# Editing a minibinder against a sesame pentatricopeptide repeat protein

The target was a chloroplastic pentatricopeptide repeat-containing protein from Sesamum radiatum, possibly a single domain of it.

Target sequence: MISAYSKYGSVESAKELYDQMAEKDLLLYNAMIACFAQNNRAKEALQLFDEMLKPNANVQPDKMTLASAISACSQLGDSKYGTWIETYMRELGIGMDDHLATSFIDLYAKCGNIDKAHELFKSLQKGI

The starting design, a 71-residue minibinder: SNSKEIEKYIAKKLLKKFKKLRKKGEDSNEGLEKVLKEVRKEAKKEFGDIPDVDSIFIIAAVIAIALFYLN

A model of the two together, with the target as the first chain:
Amino acid sequence: MISAYSKYGSVESAKELYDQMAEKDLLLYNAMIACFAQNNRAKEALQLFDEMLKPNANVQPDKMTLASAISACSQLGDSKYGTWIETYMRELGIGMDDHLATSFIDLYAKCGNIDKAHELFKSLQKGI
Amino acid sequence: SNSKEIEKYIAKKLLKKFKKLRKKGEDSNEGLEKVLKEVRKEAKKEFGDIPDVDSIFIIAAVIAIALFYLN
């Protein structure tokens, strides 16, 4: 408990500096989303991803954004939002590289969607 | 503790390299991302026996980026 609060203190310091920025660009969004996702704050990572998707944010997600968001979905077991993110990625024309595909495979397998995980794994072997 | 000292070290290293890019006029997002990747590799090599090094790195990265943009 106490050491978890100390770790939250470091992430909270990063978040406080982040919040002071009047404008957030793609690099800063990606860094903060990844920070939440890698520090057991998956819900906050997805909340920030949602904010990034609003039109007034004036940024478009990239592969790094999606990798962090899918990692957060995997931590929460949220295959429905993960599936939405996959569809969104394809609509944007963002290509699925091996890293992203591995992240989706992990999500779908953890959520019990073994058929979709296997289907995606076969696509990797054939060179999507 | 030890993780906070490593965090400060990485953030200082990132800021120094970011400022170097600014002097060259190469401080685009692509340029900053290349520095982030470089320093991440160096940190994993130097502190690779620490299981939380990626978590420490990304916190340092947010701090360094925010401080760089504020200045």

The binder sat on the target mainly through helix 3. At one end, its S55 hydrogen-bonded to the backbone of target Q38. Binder I58, I59, V62, I63, I65, A66 and L67 then covered a largely nonpolar surface that included target V11, A14, L17, L27, L28, A31, M32, A34 and C35. At the other end, binder Y69 and L70 met target M21, and Y69 hydrogen-bonded to target D25. From helix 2, L32 rested against target L27.

All structures and effects on binding described here came from computational prediction, and none was measured. Each design was made from, and compared with, the best one up to that point, called the working design.

1. L70Y was predicted to be strongly deleterious. The leucine, near the end of helix 3, had lain against target M21, and with tyrosine there the complex could not be modelled with confidence. A rigid ring with a polar tip may have fitted poorly against that methionine. L70 was retained.

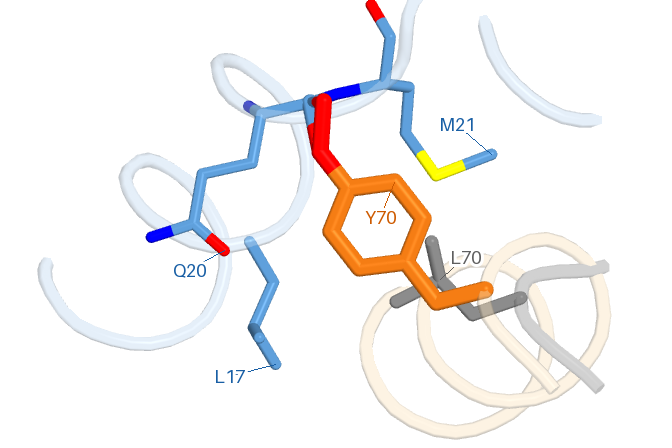
Binder edit L70Y near target L17, Q20 and M21, with the old side chain gray, the new one orange and the target's residues blue. Each close-up shows one of several predicted models, with close polar atoms joined by dashes; some don't hold up in repeat predictions, and the text doesn't count them.

2. N29W/E33F was heavily disfavored by the calculation. In helix 2, N29 had only grazed target D25 and L27, and E33 had made no consistent contact. Two large aromatics might have added buried surface, but no reliable binding mode emerged. The sparse earlier contacts did not explain the loss, and both edits were dropped.

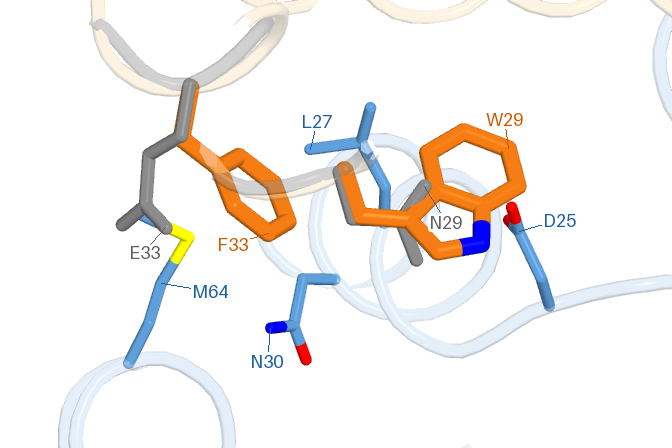
N29W/E33F overlaid on the earlier pose, near target D25, L27 and M64.

3. I58H/A66V was expected to enhance affinity greatly. H58 kept the isoleucine's contacts with target A34, C35 and Q38, plausibly suiting a partly polar site. V66 held on to target L17 and also reached M21, suggesting that alanine had left space unfilled. Elsewhere, binder V62 gained target C35, and S55 exchanged its hydrogen bond to target Q38 for side-chain and backbone bonds to N39. Neither edit could be credited alone, and the pair became the working design.

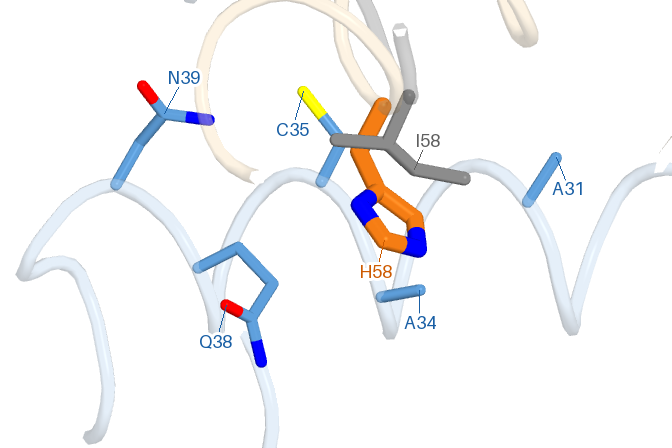
I58H beside target A34, C35, Q38 and N39.

4. D54T/V62W was predicted to be severely damaging. D54 had been marginal, just brushing target Q38, whereas V62 had sat mid-interface among target A14, A31, M32 and C35. The variant had no dependable pose. Tryptophan was probably too large for a site that valine already filled, although the threonine's share was unknown.

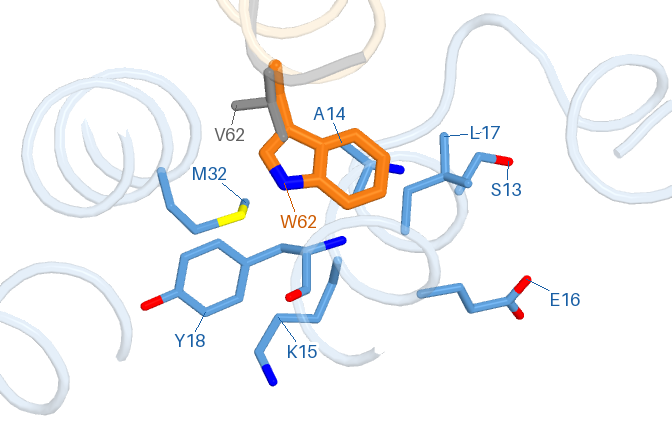
V62W overlaid on the earlier pose, near target A14, L17, Y18 and M32.

5. The calculation strongly disfavored E7T/K8V. These helix 1 residues had done little at the interface: E7 lightly touched target G9 and S10, and K8 had no stable partner. Even so, the binder could no longer be placed with confidence. The contacts offered no explanation, though two adjacent β-branched residues may have weakened the helix.

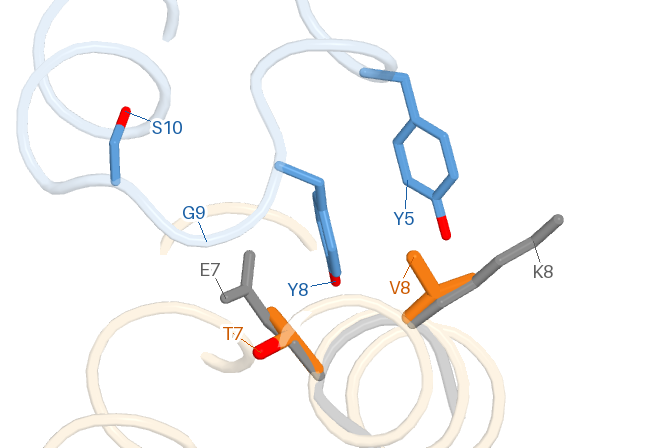
E7T/K8V overlaid on the earlier pose, near target Y5, Y8, G9 and S10.

6. I63L/V66Y was expected to reduce affinity sharply. Binder I63 had contacted target A14 and L17, and V66 had bridged target L17 and M21. No trustworthy complex was obtained after the edits. Crowding by tyrosine, at a site that had accepted alanine and valine, seemed the likelier cause, but the leucine's altered branching could also have mattered.

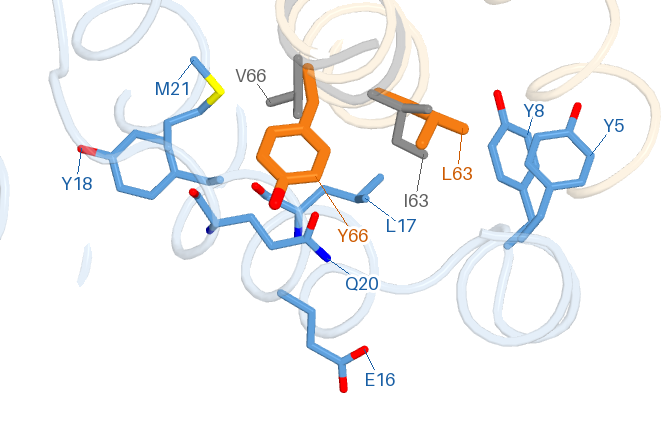
I63L/V66Y overlaid on the earlier pose, near target Y8, L17, Q20 and M21.

7. L70M was predicted to be beneficial. Methionine preserved the leucine's contact with target M21 and added one with Q20. Its unbranched, flexible chain could presumably follow this edge of the surface in a way the tyrosine of design 1 could not. This single edit joined H58 and V66 in the working design.

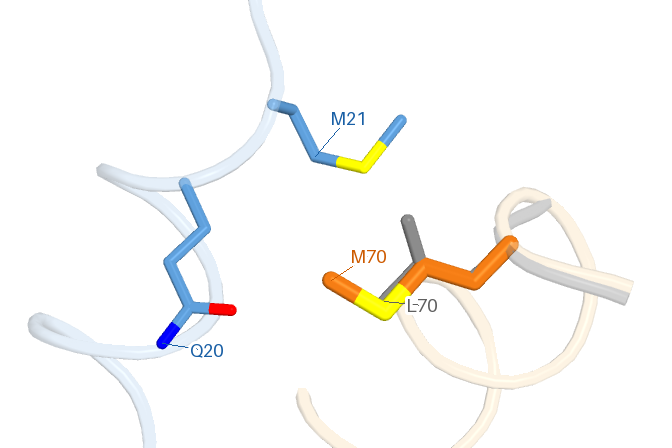
L70M beside target Q20 and M21.

8. N29D/V62I was predicted to be highly deleterious, and the binder's position became uncertain. Isoleucine added just one carbon to V62, but that valine had already been surrounded by target A14, A31, M32 and C35. The aspartate, meanwhile, put a negative charge where N29 had skimmed target D25. Crowding, repulsion or both could have been responsible.

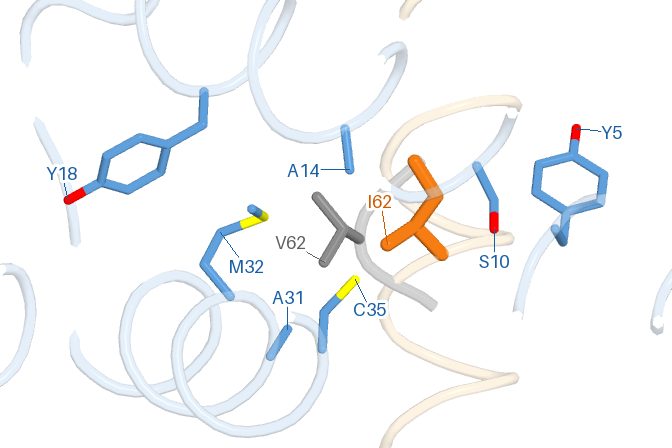
V62I among target A14, A31, M32 and C35.

9. E7K/I65L was strongly disfavored by the calculation. In the working design, E7 had come to hydrogen-bond with target S10, and I65 lay against target L27 and L28. The edits reversed the charge of the first and moved the branch point of the second, and no convincing pose remained. Losing either the bond or the fit against the leucines might have accounted for it.

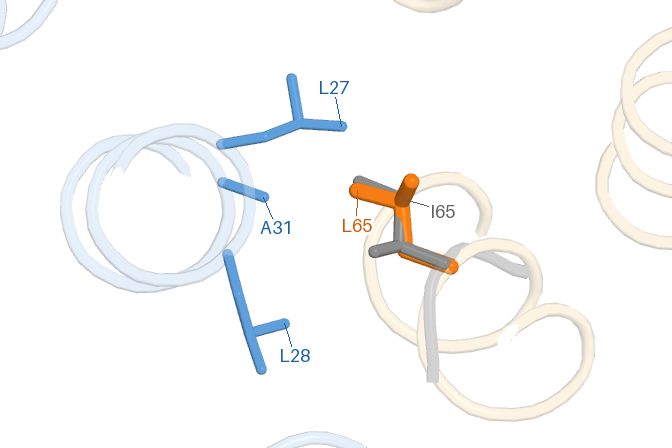
I65L overlaid on the earlier pose, near target L27, L28 and A31.

10. A large drop in affinity was expected for E7K/M70F. Lysine again replaced the glutamate bonded to target S10, while phenylalanine replaced the methionine spanning target Q20 and M21. The modelled complex was unreliable. That agreed with design 1 in arguing against a ring at position 70, but E7K, shared with design 9, could equally have been the cause.

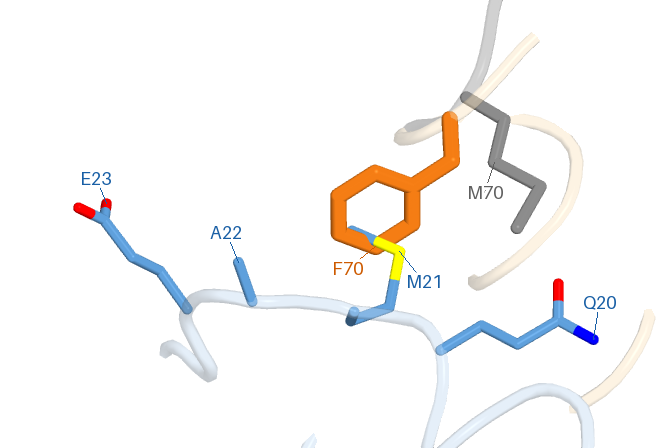
M70F overlaid on the earlier pose, near target Q20, M21 and E23.

11. L32N/I59E was predicted to be very damaging. Binder L32 had covered target L27, and I59 had nestled among target S10, V11, C35 and N39. With both made polar, the calculation found no well-defined binding mode. Burying an amide and a carboxylate would probably have been costly, though their effects could not be separated.

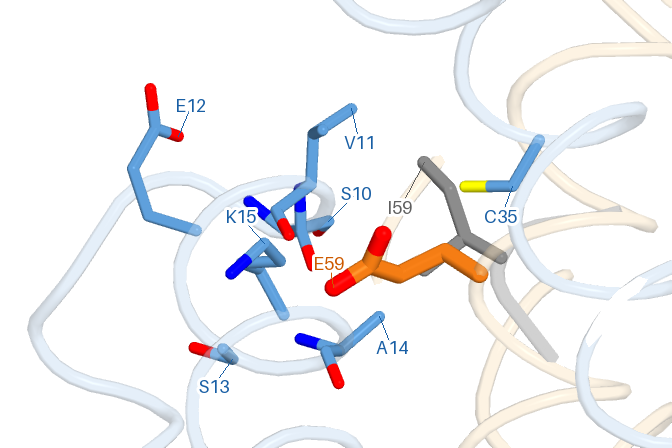
I59E overlaid on the earlier pose, near target S10, V11, E12 and C35.

12. Y69F was expected to reduce affinity substantially. Phenylalanine still touched target M21 but, lacking the hydroxyl, lost the hydrogen bond and the contact with target D25. The binder shifted, and its M70 came away from target Q20 and M21. As only the hydroxyl had been removed, the bond to D25 appeared to anchor this end of helix 3. Y69 stayed.

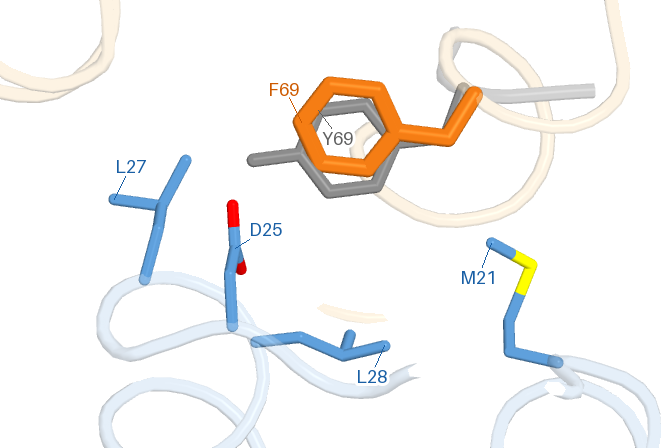
Y69F beside target M21, D25, L27 and L28.

13. S55G was disfavored by the calculation. Glycine kept the backbone hydrogen bond to target N39 but could not make the one from the serine side chain. That loss, perhaps together with glycine's greater flexibility early in helix 3, was a reasonable explanation. The working design kept its serine.

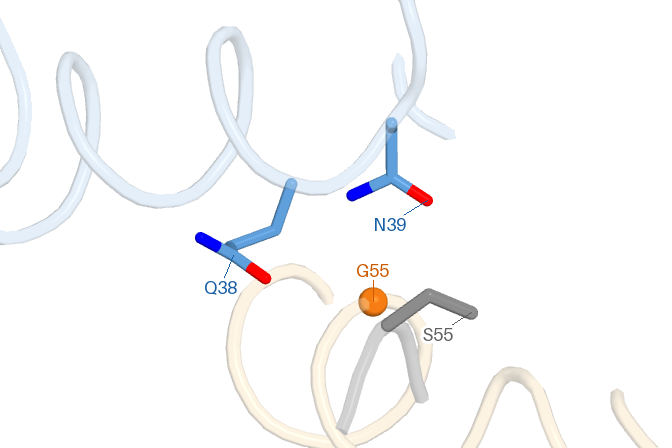
S55G beside target Q38 and N39.

14. I59M/V66A was predicted to be strongly deleterious, leaving no credible pose. A flexible chain replaced the compact isoleucine among target S10, V11, C35 and N39, and position 66 returned to the alanine that had reached target L17 but not M21. Since the starting design had docked with A66, the reversion alone seemed an incomplete explanation, and methionine may have fitted position 59 poorly.

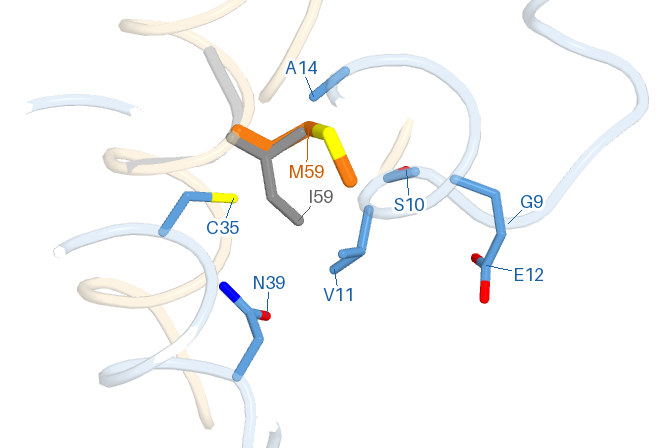
I59M overlaid on the earlier pose, near target S10, V11, C35 and N39.

15. H58E was predicted to be markedly damaging. Glutamate touched the same target residues as histidine, A34, C35 and Q38, but binder S55 lost its backbone hydrogen bond to target N39, and M70 lost target M21. A negative charge against the nonpolar A34 and C35 may have unsettled the whole helix. Keeping the same neighbors evidently did not make the side chains equivalent.

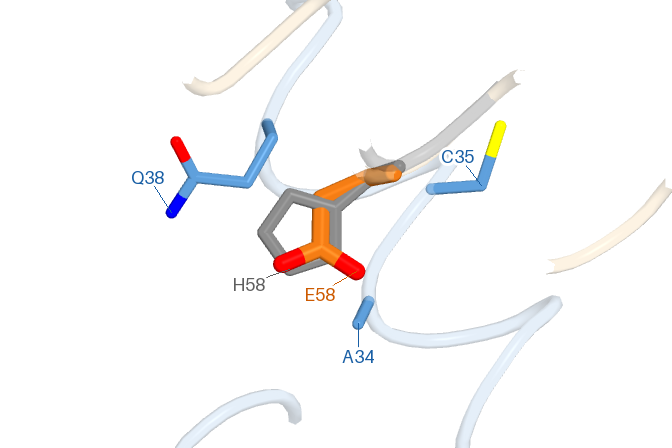
H58E beside target A34, C35 and Q38.

16. The calculation weighed heavily against L32V. Binder L32 had reached from helix 2 to target L27, and the shorter valine gave no reliable complex. Valine may have fallen short of L27 or, being β-branched, disturbed the binder's own helix. Nonpolar character alone was apparently not enough here.

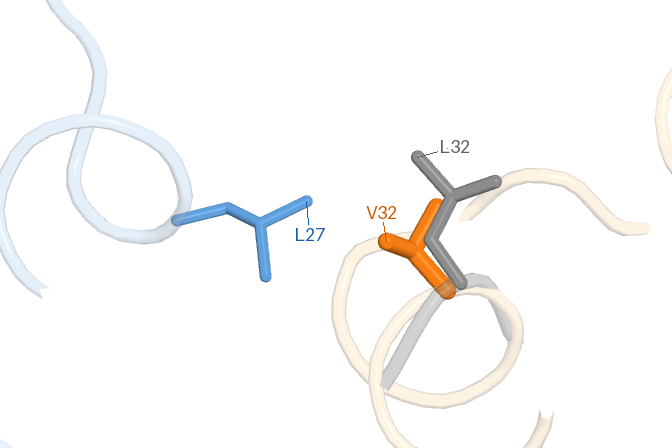
L32V overlaid on the earlier pose, near target L27.

17. H58M/Y69R was predicted to be roughly neutral. M58 kept target A34, C35 and Q38 and added A31. R69 still lay against target M21 and formed a salt bridge with D25 in place of the hydrogen bond. Binder E7 and K8 gained contact with target Y8, and E7 bonded to the G9 backbone, while S55 lost its side-chain bond to target N39. Arginine seemed to supply the partner for D25 that phenylalanine had lacked, although the two edits could have offset each other. The working design was unchanged.

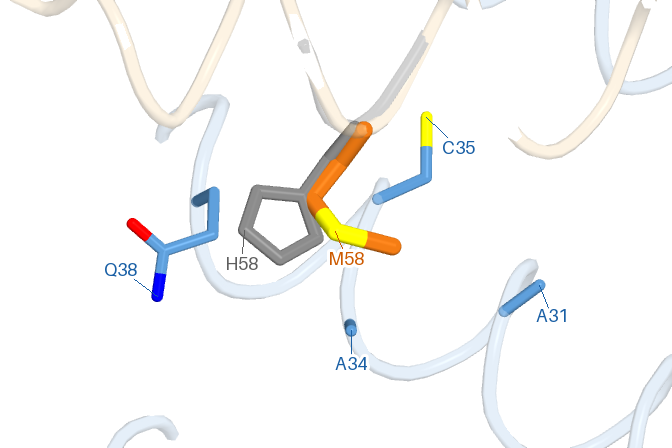
H58M beside target A31, A34, C35 and Q38.

18. K4A/E33L was predicted to be advantageous. K4 had scarcely reached target S10, whereas A4 sat against target Y8. E33 had touched target M64 but lay near the like charge of target D62. Leucine removed that charge, kept M64 and added target L27, so relieved repulsion and better nonpolar cover were plausible reasons. As in design 17, binder E7 and K8 met target Y8, E7 bonded to the G9 backbone, and S55 lost its side-chain bond to N39, so those changes were not specific to this pair. Both edits entered the working design, their separate contributions unresolved.

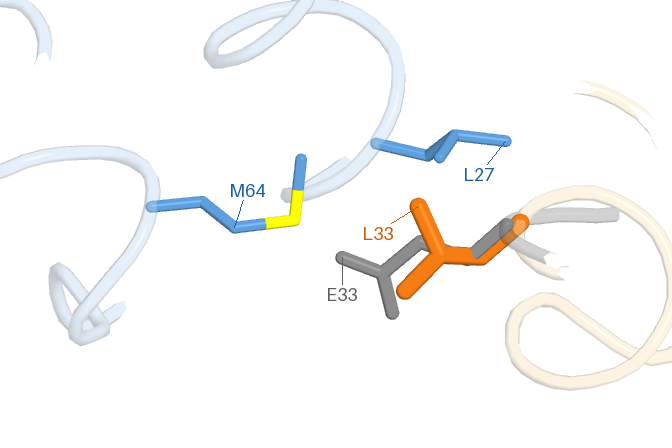
E33L beside target L27 and M64.

19. H58Y/V66R was expected to reduce affinity severely. H58 had lain along target A34, C35 and Q38, and V66 by now contacted target L17, M21 and L28. The variant could not be docked convincingly. A long, charged arginine among those nonpolar residues was the more obvious mismatch, though the larger ring at 58 may have contributed.

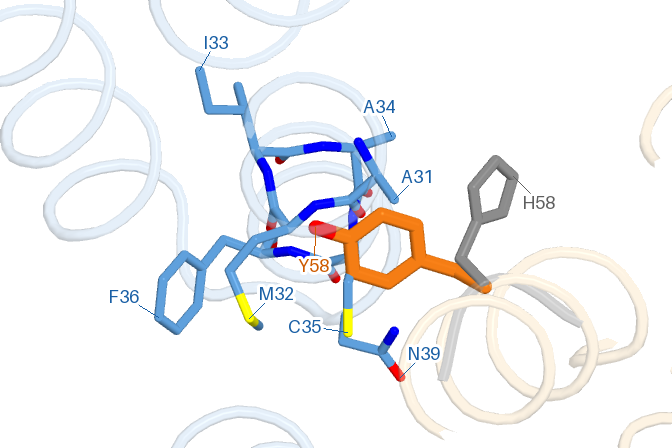
H58Y overlaid on the earlier pose, near target A31, A34, C35 and N39.

Design 18 was the best overall, carrying K4A/E33L/I58H/A66V/L70M. Its modelled interface was confident, and it was predicted to bind far better than the starting design.

Final sequence: SNSAEIEKYIAKKLLKKFKKLRKKGEDSNEGLLKVLKEVRKEAKKEFGDIPDVDSIFHIAAVIAIVLFYMN

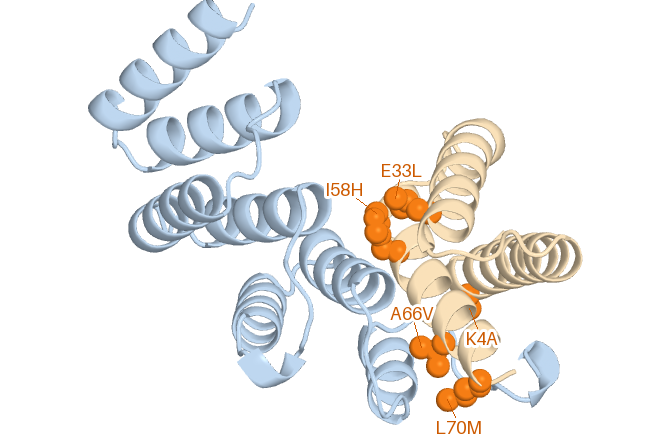
The whole final complex, with the target pale blue, the binder pale orange and the side chains that differ from the start as orange spheres.

For this target, the predictions favored a closely fitted aliphatic face on binder helix 3: I59 against target V11 and C35, V62 among A14, A31, M32 and C35, I63 against A14 and L17, I65 against L27 and L28, and V66 among L17, M21 and L28. Every design that put a bulky or charged residue into this core was disfavored, as were those with subtler swaps at 59, 62, 63 or 65, although all were paired edits.

At the ends of that helix, the calculations preferred serine at 55 beside target Q38 and N39, a hydrogen-bond donor at 69 for target D25 (tyrosine, or possibly arginine), and flexible methionine at 70 over target Q20 and M21. Position 58 accepted histidine and apparently methionine. Around the core, they favored leucines at 32 and 33 covering target L27, and A4, E7 and K8 against target Y8. The clearest things to avoid, each predicted from a single edit, were valine at 32, glycine at 55, glutamate at 58, phenylalanine at 69 and tyrosine at 70.